The binder covered a largely helical surface of a helix-turn-helix domain-containing protein from Xanthomonadales, where a tyrosine, an isoleucine and an alanine formed a nonpolar patch bordered by arginines. All structures and binding effects described here came from prediction rather than measurement.

Target sequence: MNAPKRLSYTVDEACDVTGFNRNQFYRAIADGDLTTFKVGRRRMVSAKALEDFIKRLESRAQGRDAA

Starting binder: SSEEERELRAVVRAFERRVRRFKRAGGSDRERREELREDLEANIDLLREYRDELRRARRAGDPEAERKLRIVERAMREMRRLIRILEQ

In silico complex, binder last:
């Protein structure tokens, strides 16, 4: 049996699992590319939001190559 | 370190552009205002976490912590200012 899937992350946890730094998350939020939510005082990112963000980065990489 | 400052300034400028666009569109769309305010607050929350980490690093003797704290605190002040403008 595989470990349970994570459904949400703190931003520090998201950095760990993706390899992105926190500046990339600051910018993603500022550009409106990443949705977050609060649980108490903690700012969280859902696994779906993180996947969608990664997909946008993948699309930019393809566009960069095409340009 | 100058890279980090440039990155945070760029984040603030991105928010400034969004606030300006919102105001030019009339500034009356409550849902759009709330989305922008929440994004600003999300960034402030994340910077607060980083600020607290930097305060611990300063206590531990990290020579870069003081300078990084000034950069982070400035960005937080600028984002709070944008929230005030947004709510006018």
């Amino acid at each position: 049996m595989n470990a349970p899937k994570r459904l949400s992350y703190t931003v520090d946890e998201a950095c760990d699992v993706t390899g992105f730094n926190r500046n990339q998350f600051y910018r993603a939020i500022a550009d409106g590319d990443l949705t977050t939510f609060k649980v108490g005082r903690r700012r969280m990112v859902s696994a779906k939001a993180l996947e969608d963000f990664i997909k946008r980065l993948e699309s930019r990489a393809q566009g960069r190559d095409a340009a | 370190s100058s890279e980090e400052e440039r990155e945070l300034r760029a984040v603030v400028r991105a928010f400034e552009r969004r606030v300006r666009r919102f105001k030019r569109a009339g500034g009356s769309d409550r849902e759009r205002r709330e989305e922008l305010r929440e994004d600003l607050e999300a960034n402030i929350d994340l910077l607060r976490e980083y600020r607290d980490e930097l305060r611990r690093a300063r206590r531990a003797g990290d020579p870069e912590a003081e300078r990084k704290l000034r950069i982070v605190e400035r960005a937080m002040r600028e984002m709070r200012r944008l929230i005030r403008i947004l709510e006018q």

Two binder helices met this surface. The first lay against the target's Asn23, Tyr26, Arg27 and Ala30. The second covered the target's Tyr26 and Ile29 and offered acidic side chains to its Arg22, Lys38 and Arg43. Each candidate was made by mutating the incumbent, the best binder so far, and was compared with it.

## Candidate 1

Glutamine in place of Val11, phenylalanine in place of Asp39 and isoleucine in place of Leu47 were together predicted to be severely damaging. Binder Val11 had touched target Tyr26 and Arg27, Asp39 had touched target Ile29, and Leu47 had met target Tyr26. No reliable complex emerged, and no single mutation could be blamed.

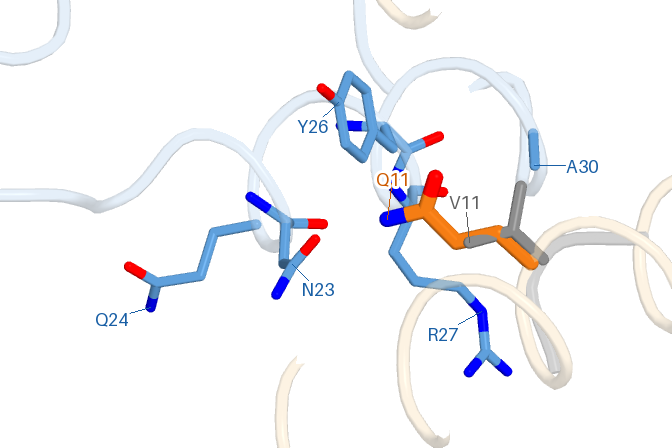
Glutamine (orange) in place of binder Val11 (gray), overlaid on the incumbent's pose, with target residues including Tyr26 and Arg27 in blue. Dashes in these pictures mark polar contacts in a single prediction; a bond that most other predictions lack is treated as absent in the text.

## Candidate 2

Valine in place of Phe15 was predicted to be highly damaging. The ring had rested on target Ala30, and the mutant could not be placed with confidence. A shorter, branched side chain may have covered that spot poorly or suited the helix less well.

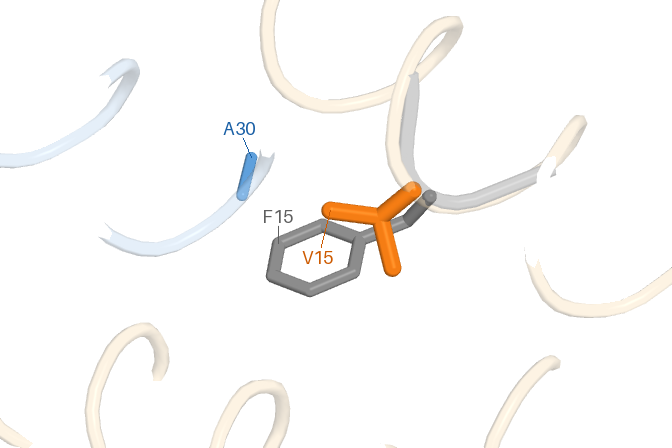
Valine in place of binder Phe15, overlaid on the incumbent's pose near target Ala30.

## Candidate 3

Lysine in place of Arg32 was predicted to be tolerated, with no real change. Neither side chain made lasting contact with the target from this second-helix position, and the positive charge was conserved. The incumbent stayed.

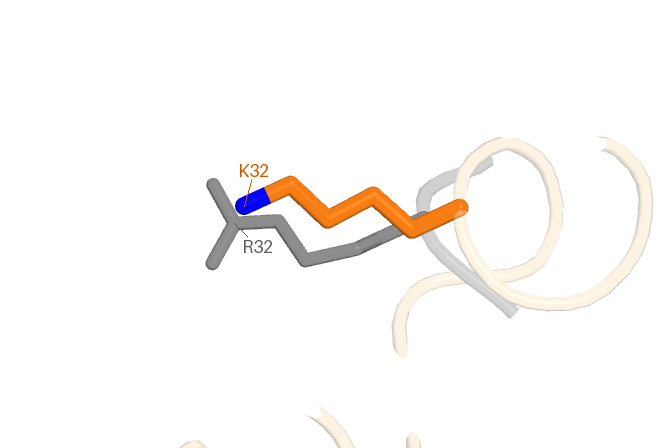
Lysine in place of binder Arg32, with no target residue near enough to show.

## Candidate 4

With isoleucine in place of Val11, the predicted effect was damaging. Both residues lay against target Tyr26 and Arg27, so the contacts did not explain the loss. Possibly the site had little room for another carbon.

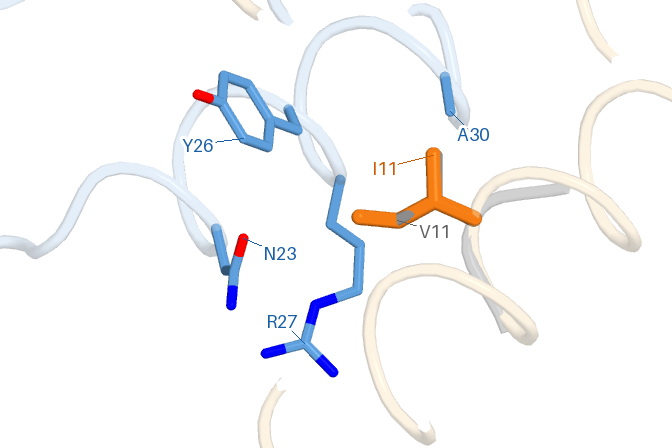
Isoleucine in place of binder Val11, beside target Tyr26 and Arg27.

## Candidate 5

This candidate combined phenylalanine in place of Arg18, glutamine in place of Ala42 and glutamate in place of Tyr50, and was predicted to be severely damaging. Binder Arg18 had hydrogen-bonded to the backbone of target Ile29 and Ala30, which phenylalanine cannot do. Binder Ala42 had fitted against target Ile29 and Arg43, and Tyr50 against target Arg22. Any of the changes might explain why no dependable pose was found.

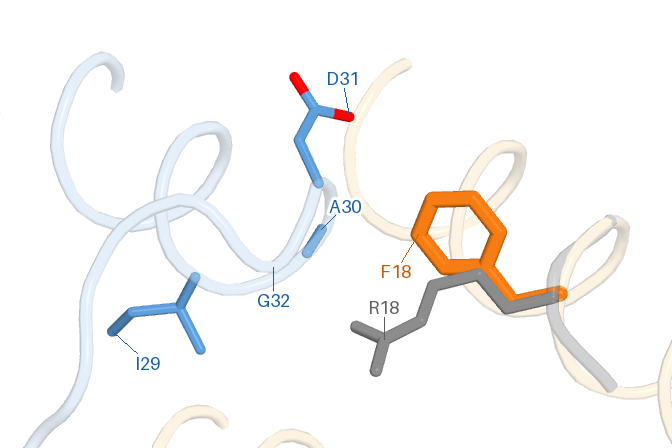
Phenylalanine in place of binder Arg18, superimposed on the incumbent's pose near target Ile29 and Ala30.

## Candidate 6

On its own, threonine in place of Arg18 was predicted to be very damaging. The binder's placement became uncertain. Threonine can donate a hydrogen bond, but it was probably too short to reach the target backbone from the first helix as arginine had.

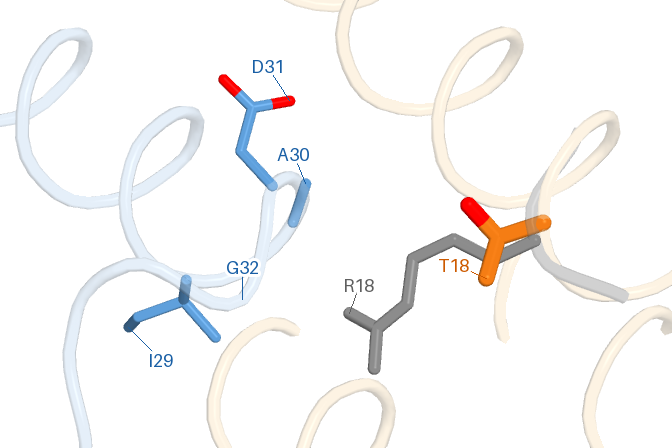
Threonine in place of binder Arg18, overlaid on the incumbent's pose near target Ile29 and Ala30.

## Candidate 7

Alanine in place of Arg18, aspartate in place of Glu38 and histidine in place of Tyr50 made a set predicted to be heavily damaging. No convincing complex remained. Losing the arginine's hydrogen bonds was a plausible cause, but binder Glu38's salt bridge to target Arg43 and Tyr50's contact with target Arg22 were also at stake.

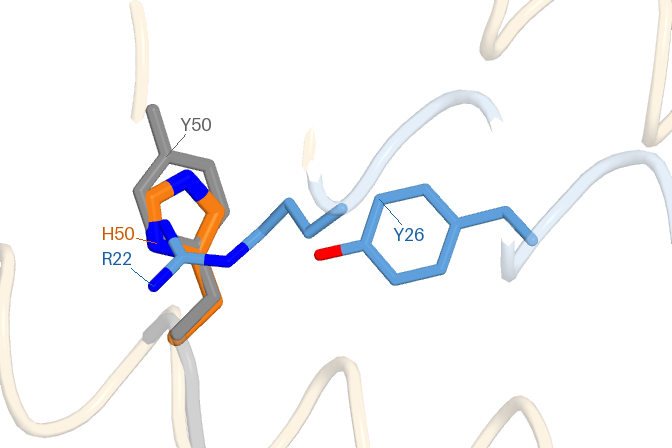
Histidine in place of binder Tyr50, superimposed on the incumbent's pose near target Arg22 and Tyr26.

## Candidate 8

Tyrosine in place of Glu41 was predicted to be tolerated but brought no gain, and it was not kept. Both side chains only grazed target Arg43, suggesting that neither charge nor size mattered much at this edge of the second helix.

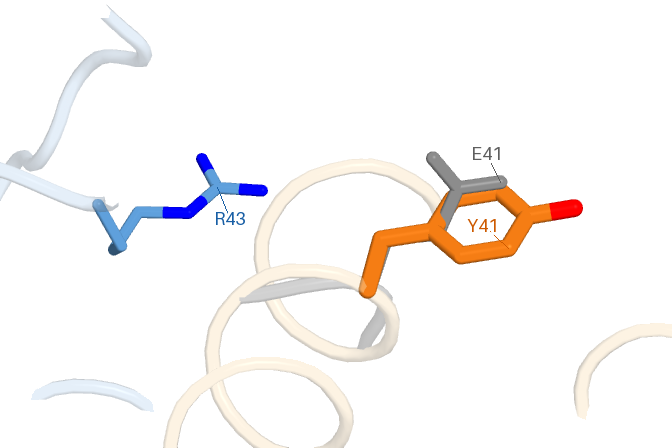
Tyrosine in place of binder Glu41, near target Arg43.

## Candidate 9

For aspartate in place of Phe15, the prediction was severely damaging. The model no longer settled on a reliable pose. Where the ring had covered the methyl group of target Ala30, a carboxylate would presumably have shed water without gaining a polar partner.

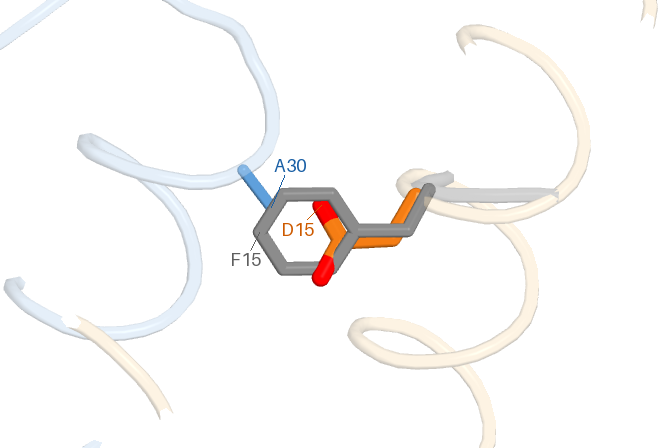
Aspartate in place of binder Phe15, overlaid on the incumbent's pose beside target Ala30.

## Candidate 10

Lysine in place of Leu46 was predicted to be highly damaging. From the second helix, leucine had nestled among the target's Val11, Tyr26 and Arg43. The mutant had no trustworthy pose, probably because it brought a positive charge into a largely nonpolar site beside an arginine. The starting binder remained the incumbent.

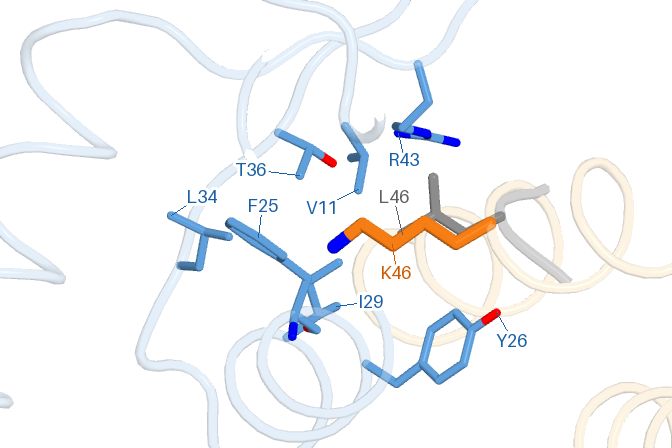
Lysine in place of binder Leu46, superimposed on the incumbent's pose among target Val11, Tyr26, Ile29 and Arg43.

## Candidate 11

Glycine in place of Ala10, valine in place of Asn43 and arginine in place of Tyr50 were jointly predicted to be advantageous, and all three passed into the new incumbent.

Binder Asn43 had touched target Tyr26 and hydrogen-bonded to its backbone. Valine gave up that bond but met both Tyr26 and Ile29 of the target. Binder Arg50 kept the tyrosine's contact with target Arg22 despite their like charges, while position 10 still only brushed target Arg27. Elsewhere, binder Ala14 gained contact with target Arg27, and binder Ala42 lost target Ile29. A better match to the nonpolar patch may have helped, but none of the mutations was tested alone.

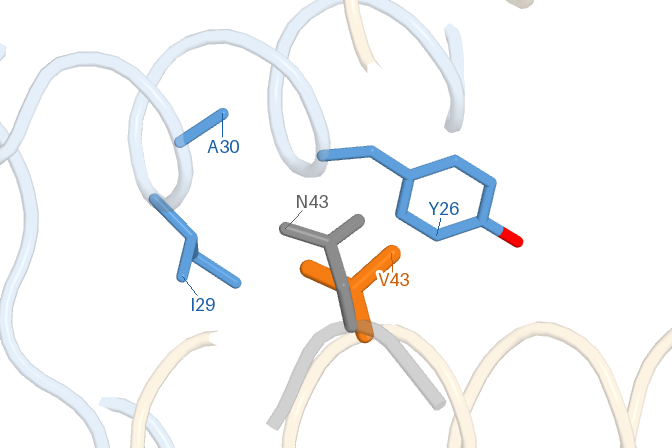
Valine in place of binder Asn43, beside target Tyr26, Ile29 and Ala30.

## Candidate 12

Proline in place of Arg18 was predicted to be severely damaging. The hydrogen bonds to the backbone of target Ile29 and Ala30 vanished, and no stable contact replaced them. Proline has no hydrogen-bond donor and may also have distorted the first helix.

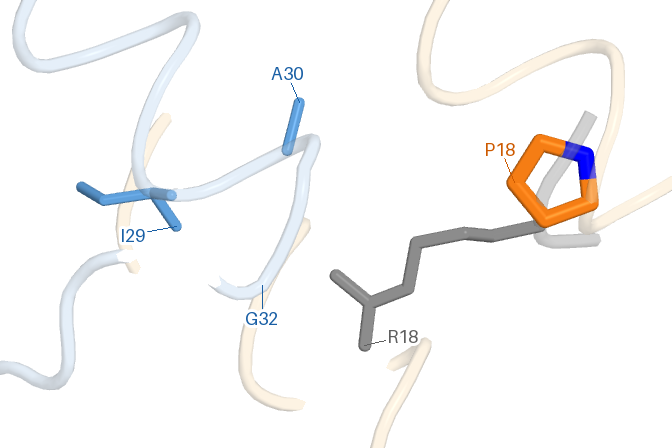
Proline in place of binder Arg18, near target Ile29, Ala30 and Gly32.

## Candidate 13

Aspartate in place of Glu7, valine in place of Leu8 and lysine in place of Leu47 had a very damaging predicted effect. Binder Glu7 had hydrogen-bonded to target Asn23, which the shorter aspartate scarcely reached. Both leucines had lain against target Tyr26, whereas Val8 had no steady partner and Lys47 bonded to target Asn23 instead. Binder Ala14 and Arg50 also lost their packing against target Arg27 and Arg22, respectively. Uncovering the tyrosine was a plausible part of the cost.

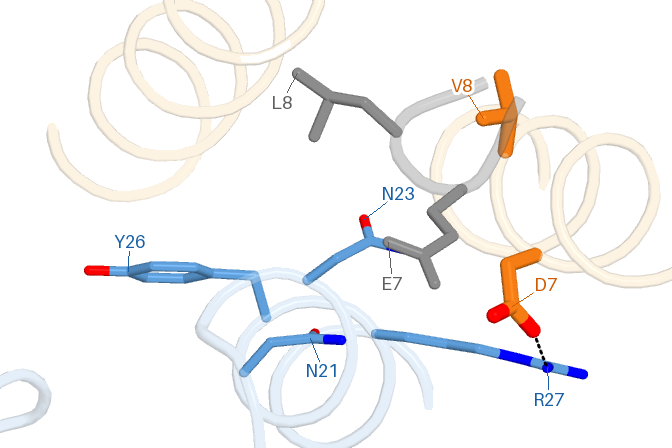
Aspartate in place of binder Glu7 and valine in place of Leu8, near target Asn23 and Tyr26.

## Candidate 14

Tyrosine in place of Glu7, alanine in place of Phe15 and serine in place of Glu41 were predicted to be tolerated, roughly matching the incumbent without replacing it. Binder Tyr7 touched target Asn23 without the former hydrogen bond, Ala15 hardly reached target Ala30, and position 41 stayed marginal. Binder Val43 traded target Tyr26 for Ala30, Arg18 met target Asp31 but lost its bond to target Ile29, and Arg50 stopped packing against target Arg22.

The phenylalanine was therefore dispensable in this setting. Binder Val43, absent from the earlier candidates mutated at position 15, may have compensated, as may the accompanying mutations.

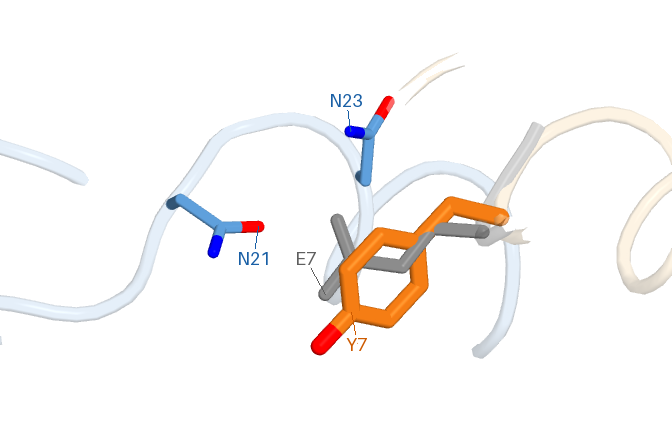
Tyrosine in place of binder Glu7, near target Asn21 and Asn23.

## Candidate 15

With valine in place of Ala14, the prediction was neutral: the mutation was tolerated but not carried forward. Valine kept the contact with target Arg27 and added target Ala30, while binder Arg18 lost its hydrogen bond to target Ile29. Gain and loss may have cancelled.

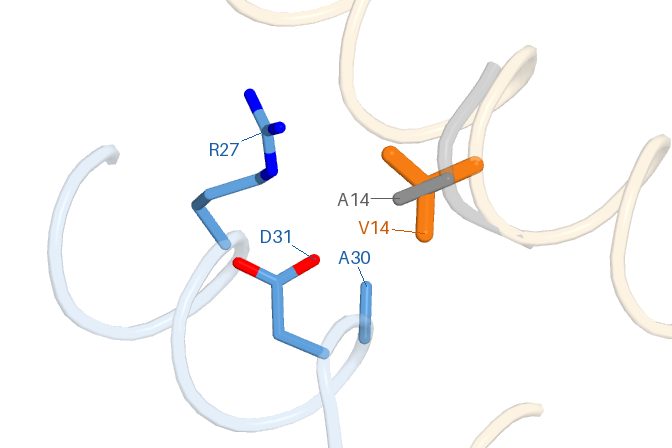
Valine in place of binder Ala14, beside target Arg27, Ala30 and Asp31.

## Candidate 16

Threonine in place of Val11 was predicted to be advantageous, and this candidate became the incumbent. Threonine stayed against target Tyr26 but no longer packed against target Arg27, and binder Arg50 lost its packing with target Arg22. These losses did not explain the gain. Perhaps a side chain of valine's size bearing a hydroxyl suited the polar border of the patch.

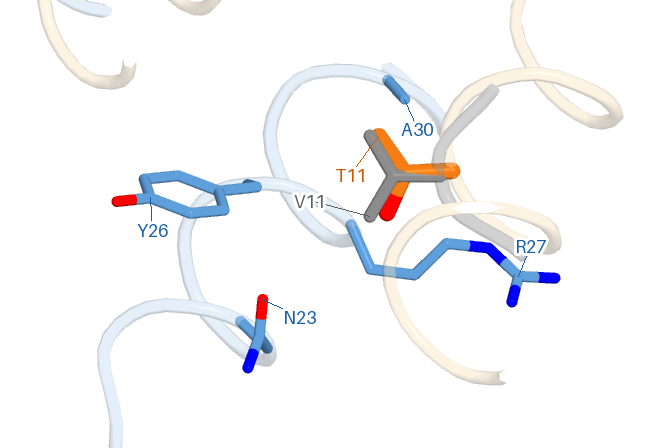
Threonine in place of binder Val11, near target Asn23, Tyr26 and Arg27.

## Candidate 17

Isoleucine in place of Val43 was predicted to be highly damaging. It touched target Tyr26 and Ile29 just as valine had, but binder Ala14 lost contact with target Arg27. The extra carbon may have wedged the surfaces apart.

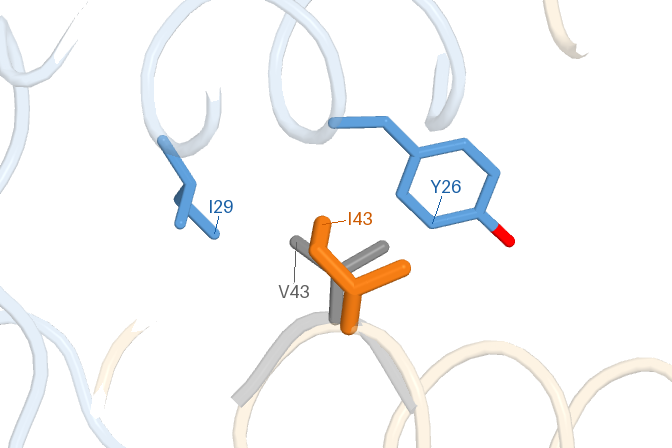
Isoleucine in place of binder Val43, beside target Tyr26 and Ile29.

## Candidate 18

Phenylalanine in place of Glu4, glutamine in place of Glu41 and lysine in place of Glu53 were predicted to be damaging as a group. Binder positions 4 and 41 still only skimmed target Asn23 and Arg43, respectively. Binder Glu53 had formed a salt bridge with target Arg22, whereas lysine paired with target Asp12 while remaining near that arginine. The lost bridge and the repulsion may have outweighed the new pairing, although this mutation was not isolated.

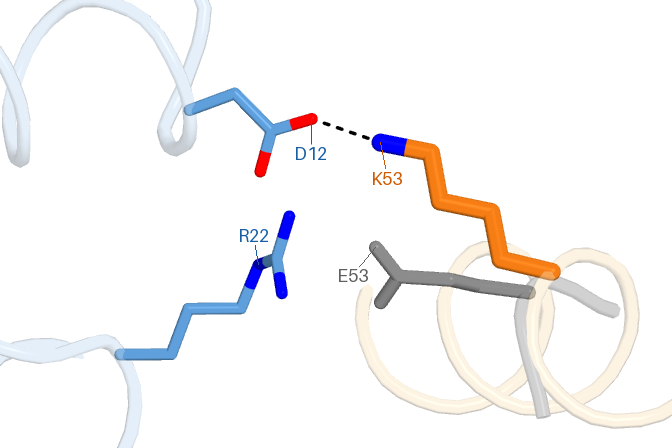
Lysine in place of binder Glu53, near target Asp12 and Arg22.

## The resulting binder

The best design overall was candidate 16: SSEEERELRGTVRAFERRVRRFKRAGGSDRERREELREDLEAVIDLLRERRDELRRARRAGDPEAERKLRIVERAMREMRRLIRILEQ

It carried glycine in place of Ala10, threonine in place of Val11, valine in place of Asn43 and arginine in place of Tyr50. It was predicted to be far better than the starting binder, and its interface was modelled with confidence.

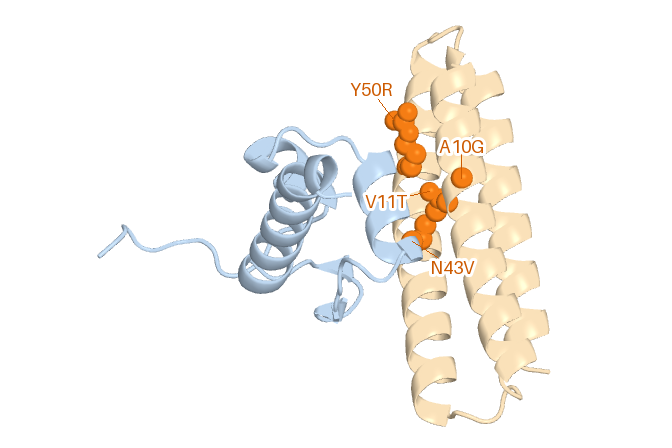
The final complex, with the target pale blue, the binder pale orange and the side chains that differ from the start as orange spheres.

## What this target wanted

The predictions favored close nonpolar cover of target Tyr26, Ile29 and Ala30, supplied by binder Leu8, Phe15, Val43, Leu46 and Leu47. Size mattered: threonine was preferred at binder position 11, and isoleucine did worse than valine at both 11 and 43. Phenylalanine was the safer choice at 15, although alanine was accepted in one combination.

Around that patch, they favored keeping binder Arg18, whose long side chain donated hydrogen bonds to the target backbone. The best design also retained Glu7 against target Asn23, Glu38 and Asp45 against target Arg43, and Glu53 against target Arg22, although none of these acids was tested alone. Binder positions 32 and 41 accepted the single mutations tried. The changes to avoid, on these predictions, were charge at binder positions 15 and 46, added bulk at 11 and 43, and loss of the arginine at 18.